Nanobody variants against a DUF721 domain-containing protein from Inhella

Target sequence: MSGPRYLHRPLRPTVPAAVPVSQALQAHAGLVHLTQMAQAAQARLTTVKKGLPVSMHGSLVAGAVDEEGWTLLVTSAAAAAKLRQFQPQLQALLQARFGPGLLRIKRTV

Starting nanobody, numbered sequentially rather than by an antibody scheme: QVQLVESGGGLVQAGGSLRLSCAASGFTLPILFMYWYRQAPGKEREWVAAISLFQGDTEYADSVKGRFTISRDNAKNTVYLQMNSLKPEDTAVYYCYVYLSRKYWGQGTQVTVSA

Computed backbone of the complex, before any changes:
């Protein structure tokens, strides 16, 4: 007695994909993922601004969120120097709110 | 020397109020945030409240929202914790905390709330 064969793929335990700014694993989910990453980056920028004088806010640009953490982009050398003094305090704030991760401070050229 | 010094603890009946103070001195870098933590007997130290010192933004643990208020007096380099409607479960040692490049804790002030 024979019946149809069913091919099935065994499910493997999945590890969340590394997100090095790569496209989402599903083509139809790719736009949703990019939007979520942009929202995550903006949320971190908003949080950082809560600790800083308003005079510094205009020099700050949200950078990428990835496995290692988050990049804060800075448009002036003077702002970058001040932010490096604050980096440990800002990193601790971000970690308390968003979980483990490094705060990287980079100049935008 | 870098110091955080708490004061204002004591014994109070349930429903009462206390105001804690934390005076900060000896810090050579600007402090962006100051925190209150507490530790009840036999429990881990838990976060209570935070204030950002440039913007004045505040955050609170859910267990104290609406009852506790954190504030700052910039002229005195001091933060306060106004504690109202105190409950026996608020009984703890209360600590002032700052993180710069390492953790700085005050020595704590005892708050005891009797039923």
């Amino acid at each position: 007695m024979s019946g149809p064969r069913y091919l099935h793929r065994p499910l493997r335990p999945t590890v969340p994909a590394a997100v090095p700014v790569s496209q989402a694993l599903q083509a139809h989910a790719g736009l949703v993922h990019l939007t979520q990453m942009a929202q995550a980056a903006q949320a971190r920028l908003t949080t950082v601004k809560k600790g800083l004088p308003v005079s510094m806010h205009g020099s700050l640009v949200a950078g990428a969120v990835d496995e290692e953490g988050w990049t804060l982009l800075v448009t002036s050398a003077a702002a970058a120097a001040k932010l490096r003094q604050f980096q440990p305090q800002l990193q601790a704030l971000l970690q308390a709110r968003f979980g483990p991760g490094l705060l990287r401070i980079k100049r935008t050229v | 020397q870098v110091q955080l010094v708490e004061s204002g603890g004591g014994l109070v009946q349930a429903g009462g109020s206390l105001r804690l103070s934390c005076a900060a001195s000896g810090f050579t870098l600007p402090i962006l945030f100051m925190y209150w933590y507490r530790q009840a007997p036999g429990k881990e130290r838990e976060w209570v409240a935070a204030i950002s010192l440039f913007q004045g933004d505040t955050e609170y643990a859910d267990s104290v929202k609406g009852r506790f208020t954190i504030s700052r007096d910039n002229a005195k380099n001091t933060v306060y914790l106004q504690m109202n409607s105190l409950k026996p479960e608020d009984t703890a040692v209360y600590y002032c905390y700052v993180y710069l490049s390492r953790k700085y804790w005050g020595q704590g002030t005892q708050v005891t709330v009797s039923a």

Every structure and every effect on binding described here is a computer prediction, not a measurement.

The first mutant carries p.Gln55Thr in CDR2. The nanobody's Gln55 lies against target Lys50 and hydrogen bonds to the backbone of target Leu52. Predicted affinity is much lower than for the starting design, which stays the baseline. No reliable bound arrangement emerges, so the new contacts are unknown. In this setting, the shorter threonine may be unable to reach the same backbone partner.

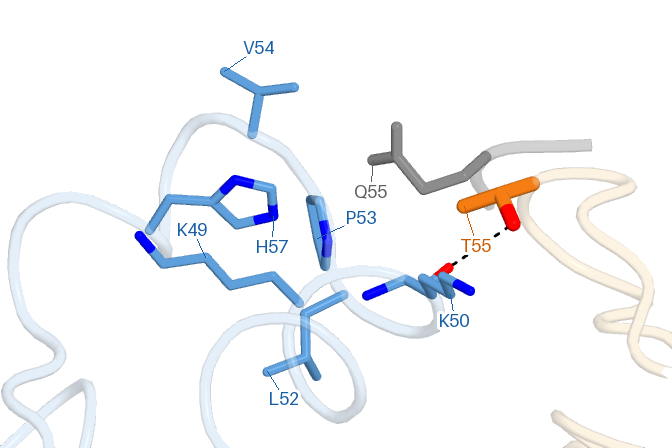
The p.Gln55Thr swap near target Lys50, Leu52 and Pro53, with the old side chain in gray, the new one in orange and target residues in blue. These views use one predicted model apiece and draw its polar contacts as dashes; the text goes by what most predictions agree on, which may be fewer bonds.

Next comes p.Leu32Ile in CDR1. Leu32 rests on target Phe86, Gln89 and Leu90, and its backbone hydrogen bonds to Gln89. The swap gives far lower predicted affinity and an uncertain complex. Isoleucine is just as large and hydrophobic as leucine but branches closer to the backbone, which suggests that this site is sensitive to shape.

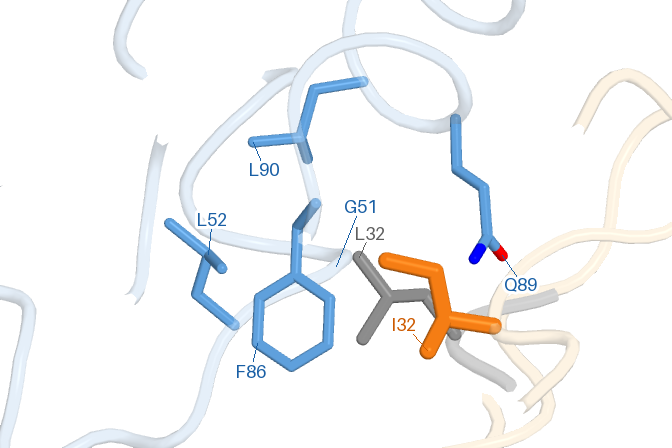
The p.Leu32Ile swap beside target Phe86, Gln89 and Leu90.

Another mutant combines p.Ile31Tyr in CDR1 with p.Tyr99Gly and p.Ser101Phe in CDR3. Tyr99 covers target Pro88 and Ala92, while Ile31 and Ser101 only graze target Gln89 and Pro88, respectively. Predicted affinity is much lower, and the nanobody cannot be placed with confidence. Losing the ring at 99 or crowding the rim with two new rings could each be responsible.

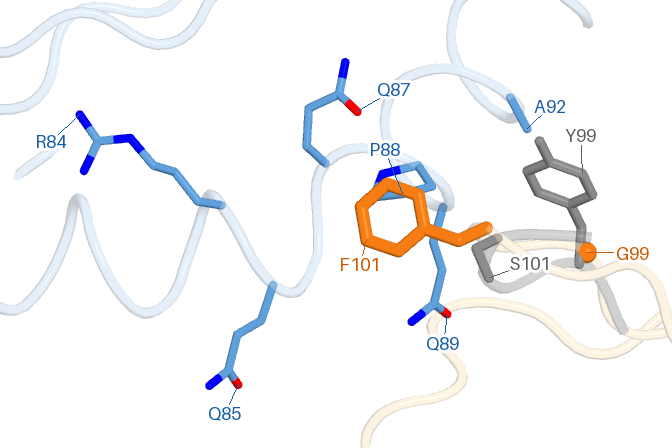
The p.Ser101Phe and p.Tyr99Gly swaps overlaid on the baseline pose, near target Pro88, Gln89 and Ala92.

Three phenylalanines enter CDR1 with p.Pro30Phe, p.Leu32Phe and p.Tyr35Phe. Pro30 and Leu32 both contact target Phe86 and make backbone hydrogen bonds to target Gln89, and Tyr35 brushes target Leu93. For this mutant, predicted affinity is far lower, with no dependable pose. The rings at 30 and 32 may be too bulky, though their effects cannot be separated from that of the hydroxyl lost at 35.

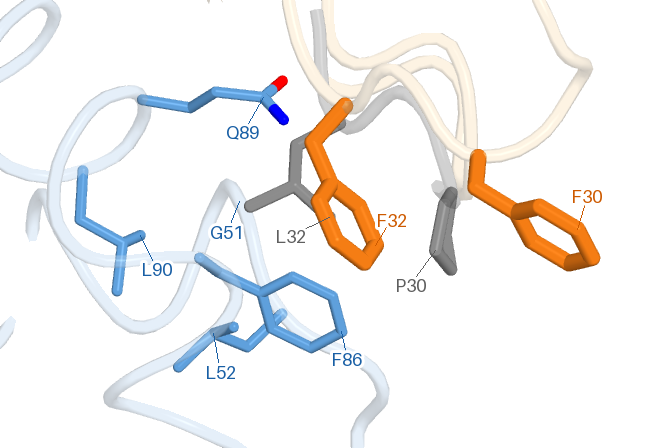
The p.Leu32Phe and p.Pro30Phe swaps near target Phe86, Gln89 and Leu90.

The single swap p.Tyr99Asp replaces the CDR3 ring that sits on target Pro88 and Ala92. Much lower predicted affinity follows, and the binding mode is unresolved. A short, charged aspartate probably offers too little nonpolar surface to these two residues and is costly to shield from water.

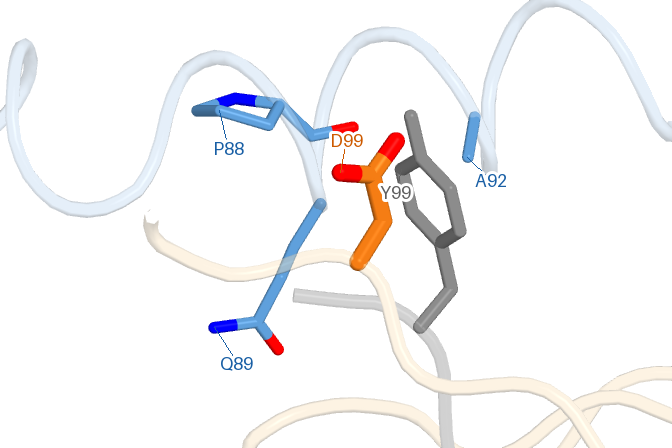
The p.Tyr99Asp swap facing target Pro88, Gln89 and Ala92.

The following mutant has p.Ile31Tyr, p.Tyr35Leu and p.Phe54Pro. Ile31 and Tyr35 make glancing contact with target Gln89 and Leu93, and Phe54 in CDR2 leans on target Pro53. Predicted affinity is far lower, and no trustworthy complex forms in the model. Proline removes an aromatic contact and restricts the loop backbone, but either CDR1 swap could also matter.

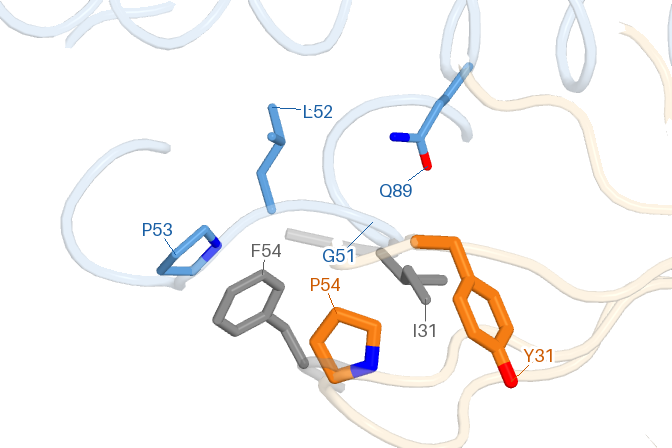
The p.Phe54Pro and p.Ile31Tyr swaps with target Pro53 and Gln89.

Two leucines shrink in p.Leu32Val and p.Leu100Gly. Leu32 sits among target Phe86, Gln89 and Leu90, and Leu100 in CDR3 also touches Gln89. Together the swaps give much lower predicted affinity and leave the pose in doubt. Both remove packing around target Gln89, and valine shares the early branching of isoleucine, so either may contribute.

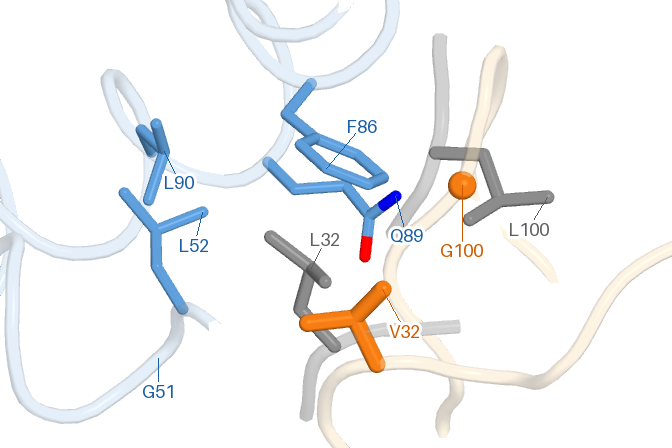
The p.Leu32Val and p.Leu100Gly swaps overlaid on the baseline pose, near target Phe86, Gln89 and Leu90.

In CDR1, p.Ile31Tyr is now paired with p.Phe33Tyr. Ile31 has only its slight contact with target Gln89, whereas Phe33 nestles against target Gly51, Leu90 and Leu93. The pair's predicted affinity is far lower, without a credible bound structure. A hydroxyl at 33 may lack room or a polar partner on this hydrophobic surface, although the tyrosine at 31 is an equally open suspect.

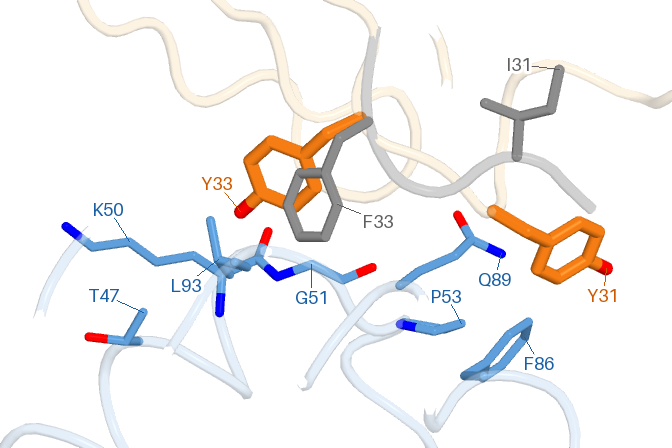
The p.Phe33Tyr and p.Ile31Tyr swaps overlaid on the baseline pose, near target Gly51, Gln89 and Leu93.

The swaps p.Pro30Leu, p.Leu32Ile and p.Phe54Trp are tested together. Pro30 and Leu32 hold target Phe86 and Gln89, with Leu32 also reaching Leu90, and Phe54 meets target Pro53. Predicted affinity is much lower and the placement unreliable. Isoleucine at 32 does this much on its own, so little can be inferred about the other two swaps.

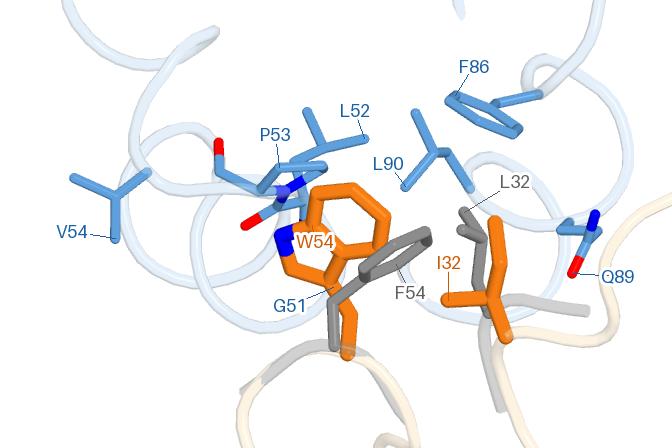
The p.Leu32Ile and p.Phe54Trp swaps overlaid on the baseline pose, near target Pro53, Phe86 and Leu90.

A further mutant carries p.Pro30Tyr, p.Ile31Pro and p.Ser52Gly. Pro30 contacts target Phe86 and Gln89, Ile31 skims Gln89, and Ser52 in CDR2 hydrogen bonds to the backbone of target Lys50. Here predicted affinity is far lower, and the model settles on no clear interface. Shifting the proline along CDR1 could distort the backbone that binds target Gln89, but no swap is isolated.

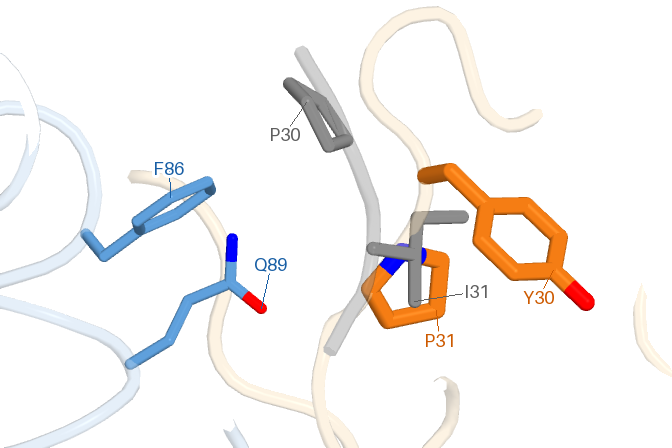
The p.Pro30Tyr and p.Ile31Pro swaps beside target Phe86 and Gln89.

Each CDR receives a conservative swap in p.Phe33Tyr, p.Asp57Asn and p.Tyr99Phe. Phe33 lies on target Gly51, Leu90 and Leu93, Asp57 just reaches target Lys50, and Tyr99 covers target Pro88 and Ala92. The result is much lower predicted affinity, with contacts too uncertain to read. The hydroxyl at 33 is again a candidate, as are the charge removed near target Lys50 and the hydroxyl removed at 99.

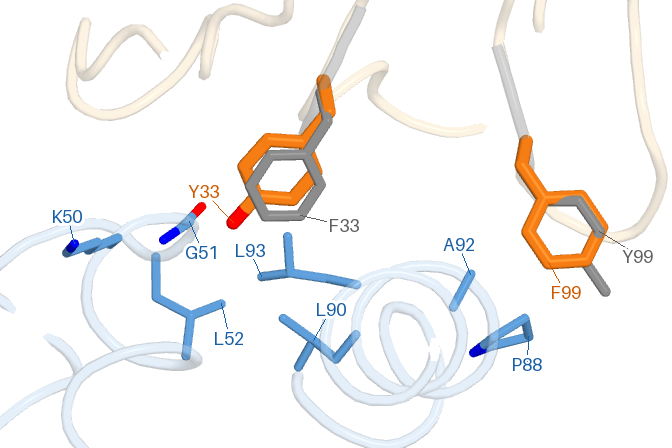
The p.Phe33Tyr and p.Tyr99Phe swaps overlaid on the baseline pose, near target Gly51, Pro88, Ala92 and Leu93.

The swap p.Leu100Met changes the CDR3 residue that rests on target Gln89. Predicted affinity is higher, and this mutant becomes the baseline. Met100 touches the same glutamine, so the contacts alone do not explain the gain. Its flexible, unbranched chain may fit that surface more closely.

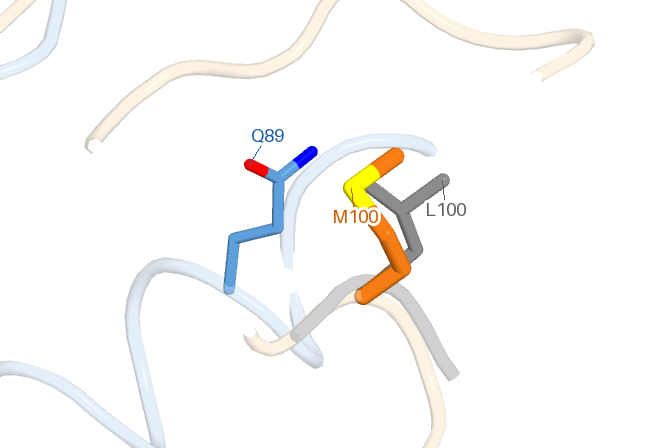
The p.Leu100Met swap against target Gln89.

On the Met100 baseline, p.Glu59Val in CDR2 is combined with p.Tyr99Lys. Glu59 here forms salt bridges with target Lys50 and Arg97, and Tyr99 lies over target Pro88 and Ala92. Predicted affinity is lower, so the baseline stands. Val59 keeps only a packing contact with target Lys50, and Lys99 only with target Ala92. Elsewhere, the nanobody's Phe33 gains target Gln89, while its Tyr35 gains target Ala92 and a hydrogen bond to the backbone of target Leu93. Its Pro30, Leu32 and Gln55 lose their packing on target Phe86, Leu90 and Lys50, respectively. The nanobody seems to shift, with the new contacts falling short of replacing the salt bridges and lost packing.

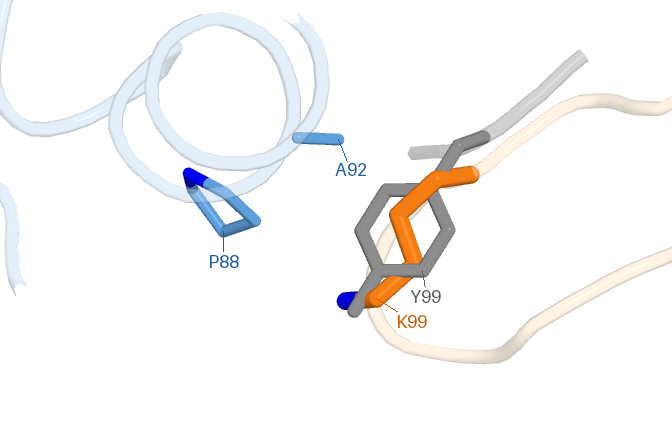
The p.Tyr99Lys swap near target Pro88 and Ala92.

The next mutant joins p.Gln55Thr to p.Glu59Val and p.Tyr99Lys. In the baseline, Gln55 contacts target Lys50 and the Leu52 backbone, Glu59 pairs with target Lys50 and Arg97, and Tyr99 covers target Pro88 and Ala92. This combination has higher predicted affinity, and all three swaps enter the baseline. Thr55 hydrogen bonds to the backbone of target Lys50 and packs against target Gly51 and Leu52. Val59 touches both target Lys50 and Arg97, and Lys99 touches target Ala92. The nanobody's Phe33 and Tyr35 gain the same contacts as in the previous mutant, and its Leu32 keeps target Leu90. Its Pro30 still leaves target Phe86, and its Ser52 loses the bond to target Lys50.

Only Thr55 separates this mutant from the previous one, so it helps alongside Val59 and Lys99 despite being harmful in the starting design. The likely reason is that those two swaps reseat the nanobody so that a short side chain at 55 can reach the target backbone.

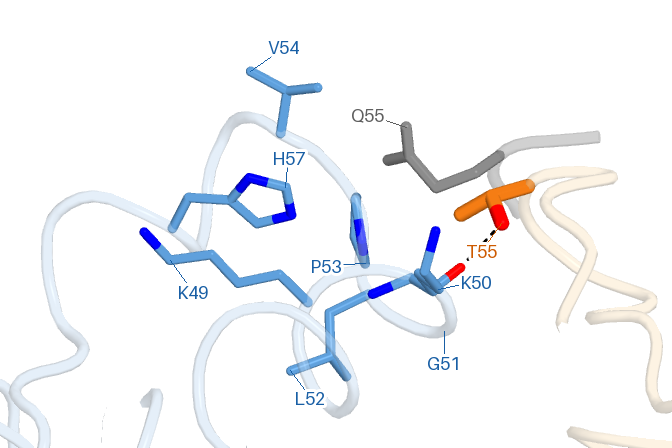
The p.Gln55Thr swap next to target Lys50, Gly51 and Leu52.

Back in CDR1, p.Pro30Ser replaces a proline whose contact is now a backbone hydrogen bond to target Gln89. Predicted affinity is essentially unchanged, and the baseline keeps Pro30. Ser30 makes the same bond, and the nanobody's Thr55 picks up packing on target Lys50. The proline ring is probably dispensable now that it no longer rests on target Phe86.

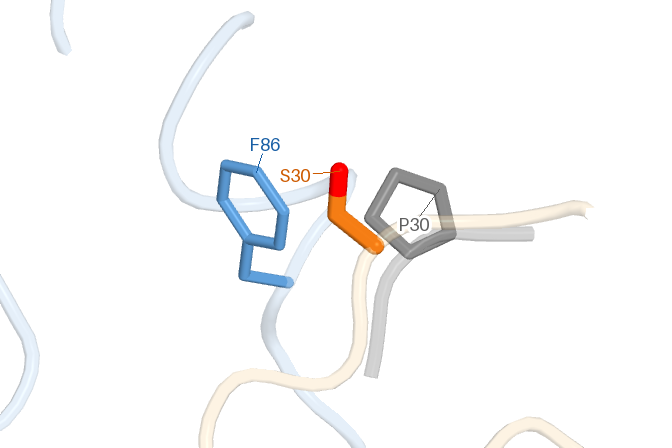
The p.Pro30Ser swap near target Phe86.

With p.Phe33Asn, a small amide replaces the ring that contacts target Gly51, Gln89, Leu90 and Leu93. Predicted affinity is far lower, and no convincing pose remains. Asparagine presumably leaves a gap and puts polar atoms against the target's two leucines.

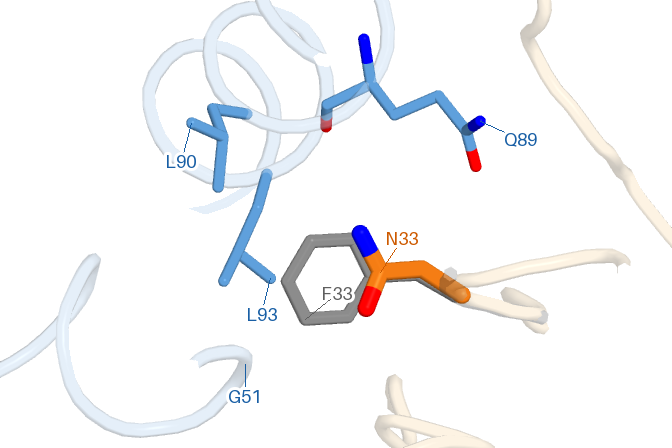
The p.Phe33Asn swap overlaid on the baseline pose, among target Gly51, Gln89, Leu90 and Leu93.

Another mutant pairs p.Phe33Tyr with p.Val59Ser. Phe33 fills the site between target Gly51, Gln89, Leu90 and Leu93, and Val59 lies against target Lys50 and Arg97. Predicted affinity comes out much lower, with the bound geometry undetermined. Every mutant with Tyr33 has fared this way, which points to the hydroxyl, but it is never tested alone and serine also removes nonpolar surface at 59.

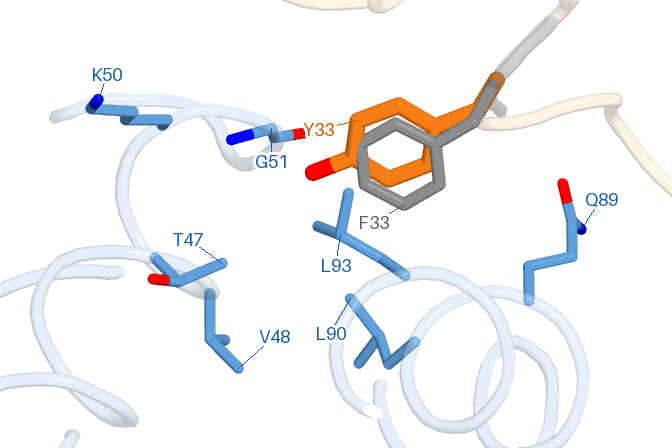
The p.Phe33Tyr swap near target Gly51, Gln89, Leu90 and Leu93.

The swaps p.Leu29Ser in CDR1 and p.Ser52Gly in CDR2 are made together. Leu29 has no consistent target contact, and Ser52 now only brushes target Lys50 and Gly51. Predicted affinity is higher, and both swaps join the baseline. Ser29 still makes no lasting contact, and Gly52 grazes target Lys50. The nanobody's Phe33 and Thr55 gain packing on that lysine, while Thr55 loses target Gly51 and Tyr35 loses target Ala96. Removing the side chain at 52 may let its neighbors close in on the lysine, but an indirect effect of Ser29 cannot be excluded.

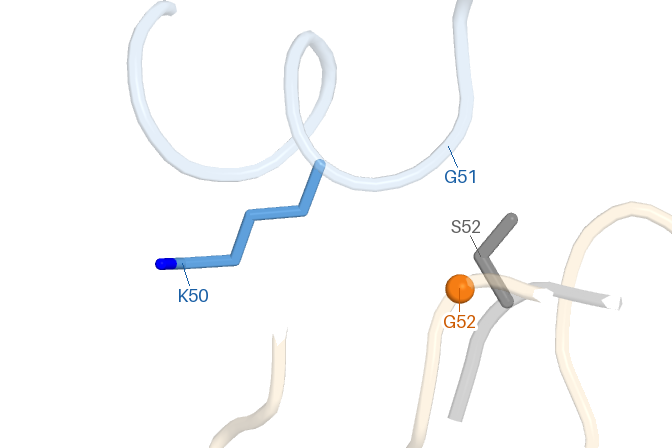
The p.Ser52Gly swap beside target Lys50 and Gly51.

This last baseline is the best design overall, with a confidently modelled interface and much higher predicted affinity than the start. It carries p.Leu29Ser, p.Ser52Gly, p.Gln55Thr, p.Glu59Val, p.Tyr99Lys and p.Leu100Met.

Final nanobody: QVQLVESGGGLVQAGGSLRLSCAASGFTSPILFMYWYRQAPGKEREWVAAIGLFTGDTVYADSVKGRFTISRDNAKNTVYLQMNSLKPEDTAVYYCYVKMSRKYWGQGTQVTVSA

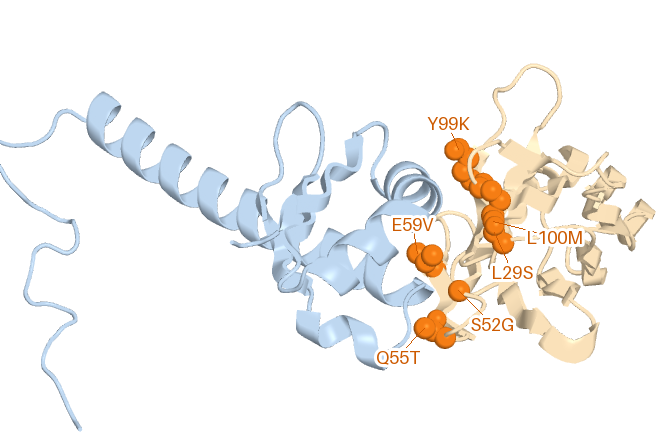
The whole final complex, with the target in pale blue, the nanobody in pale orange and side chains that differ from the start as orange spheres.

For this target, the predictions favor a closely fitted hydrophobic core in CDR1. Leucine at nanobody position 32 suits target Phe86, Gln89 and Leu90, and phenylalanine at 33 spans from target Lys50 and Gly51 to Gln89, Leu90 and Leu93. The backbone at 30 and 32 hydrogen bonds to target Gln89, with proline or serine acceptable at 30 in the later pose. Tyr35 adds packing on target Ala92 and Leu93 and a bond to the Leu93 backbone, and framework Trp47 covers target Ala96 and Arg97.

Around target Lys50, the predictions favor compact CDR2 residues, namely Thr55 bonding to its backbone, Val59 packing on it and on target Leu93 and Arg97, and possibly Gly52, with Asp57 also in contact. In CDR3, they favor methionine at 100 against target Gln89 and accept a long lysine at 99 over target Ala92. Thr55, Val59 and Lys99 are best kept as a set, since Thr55 alone and the other two without it both lower predicted affinity. The clearest things to avoid are isoleucine at 32, asparagine at 33 and aspartate at 99. Tyrosine at 31 or 33 and bulky residues at 30 also look unfavorable, though they are only tested alongside other swaps.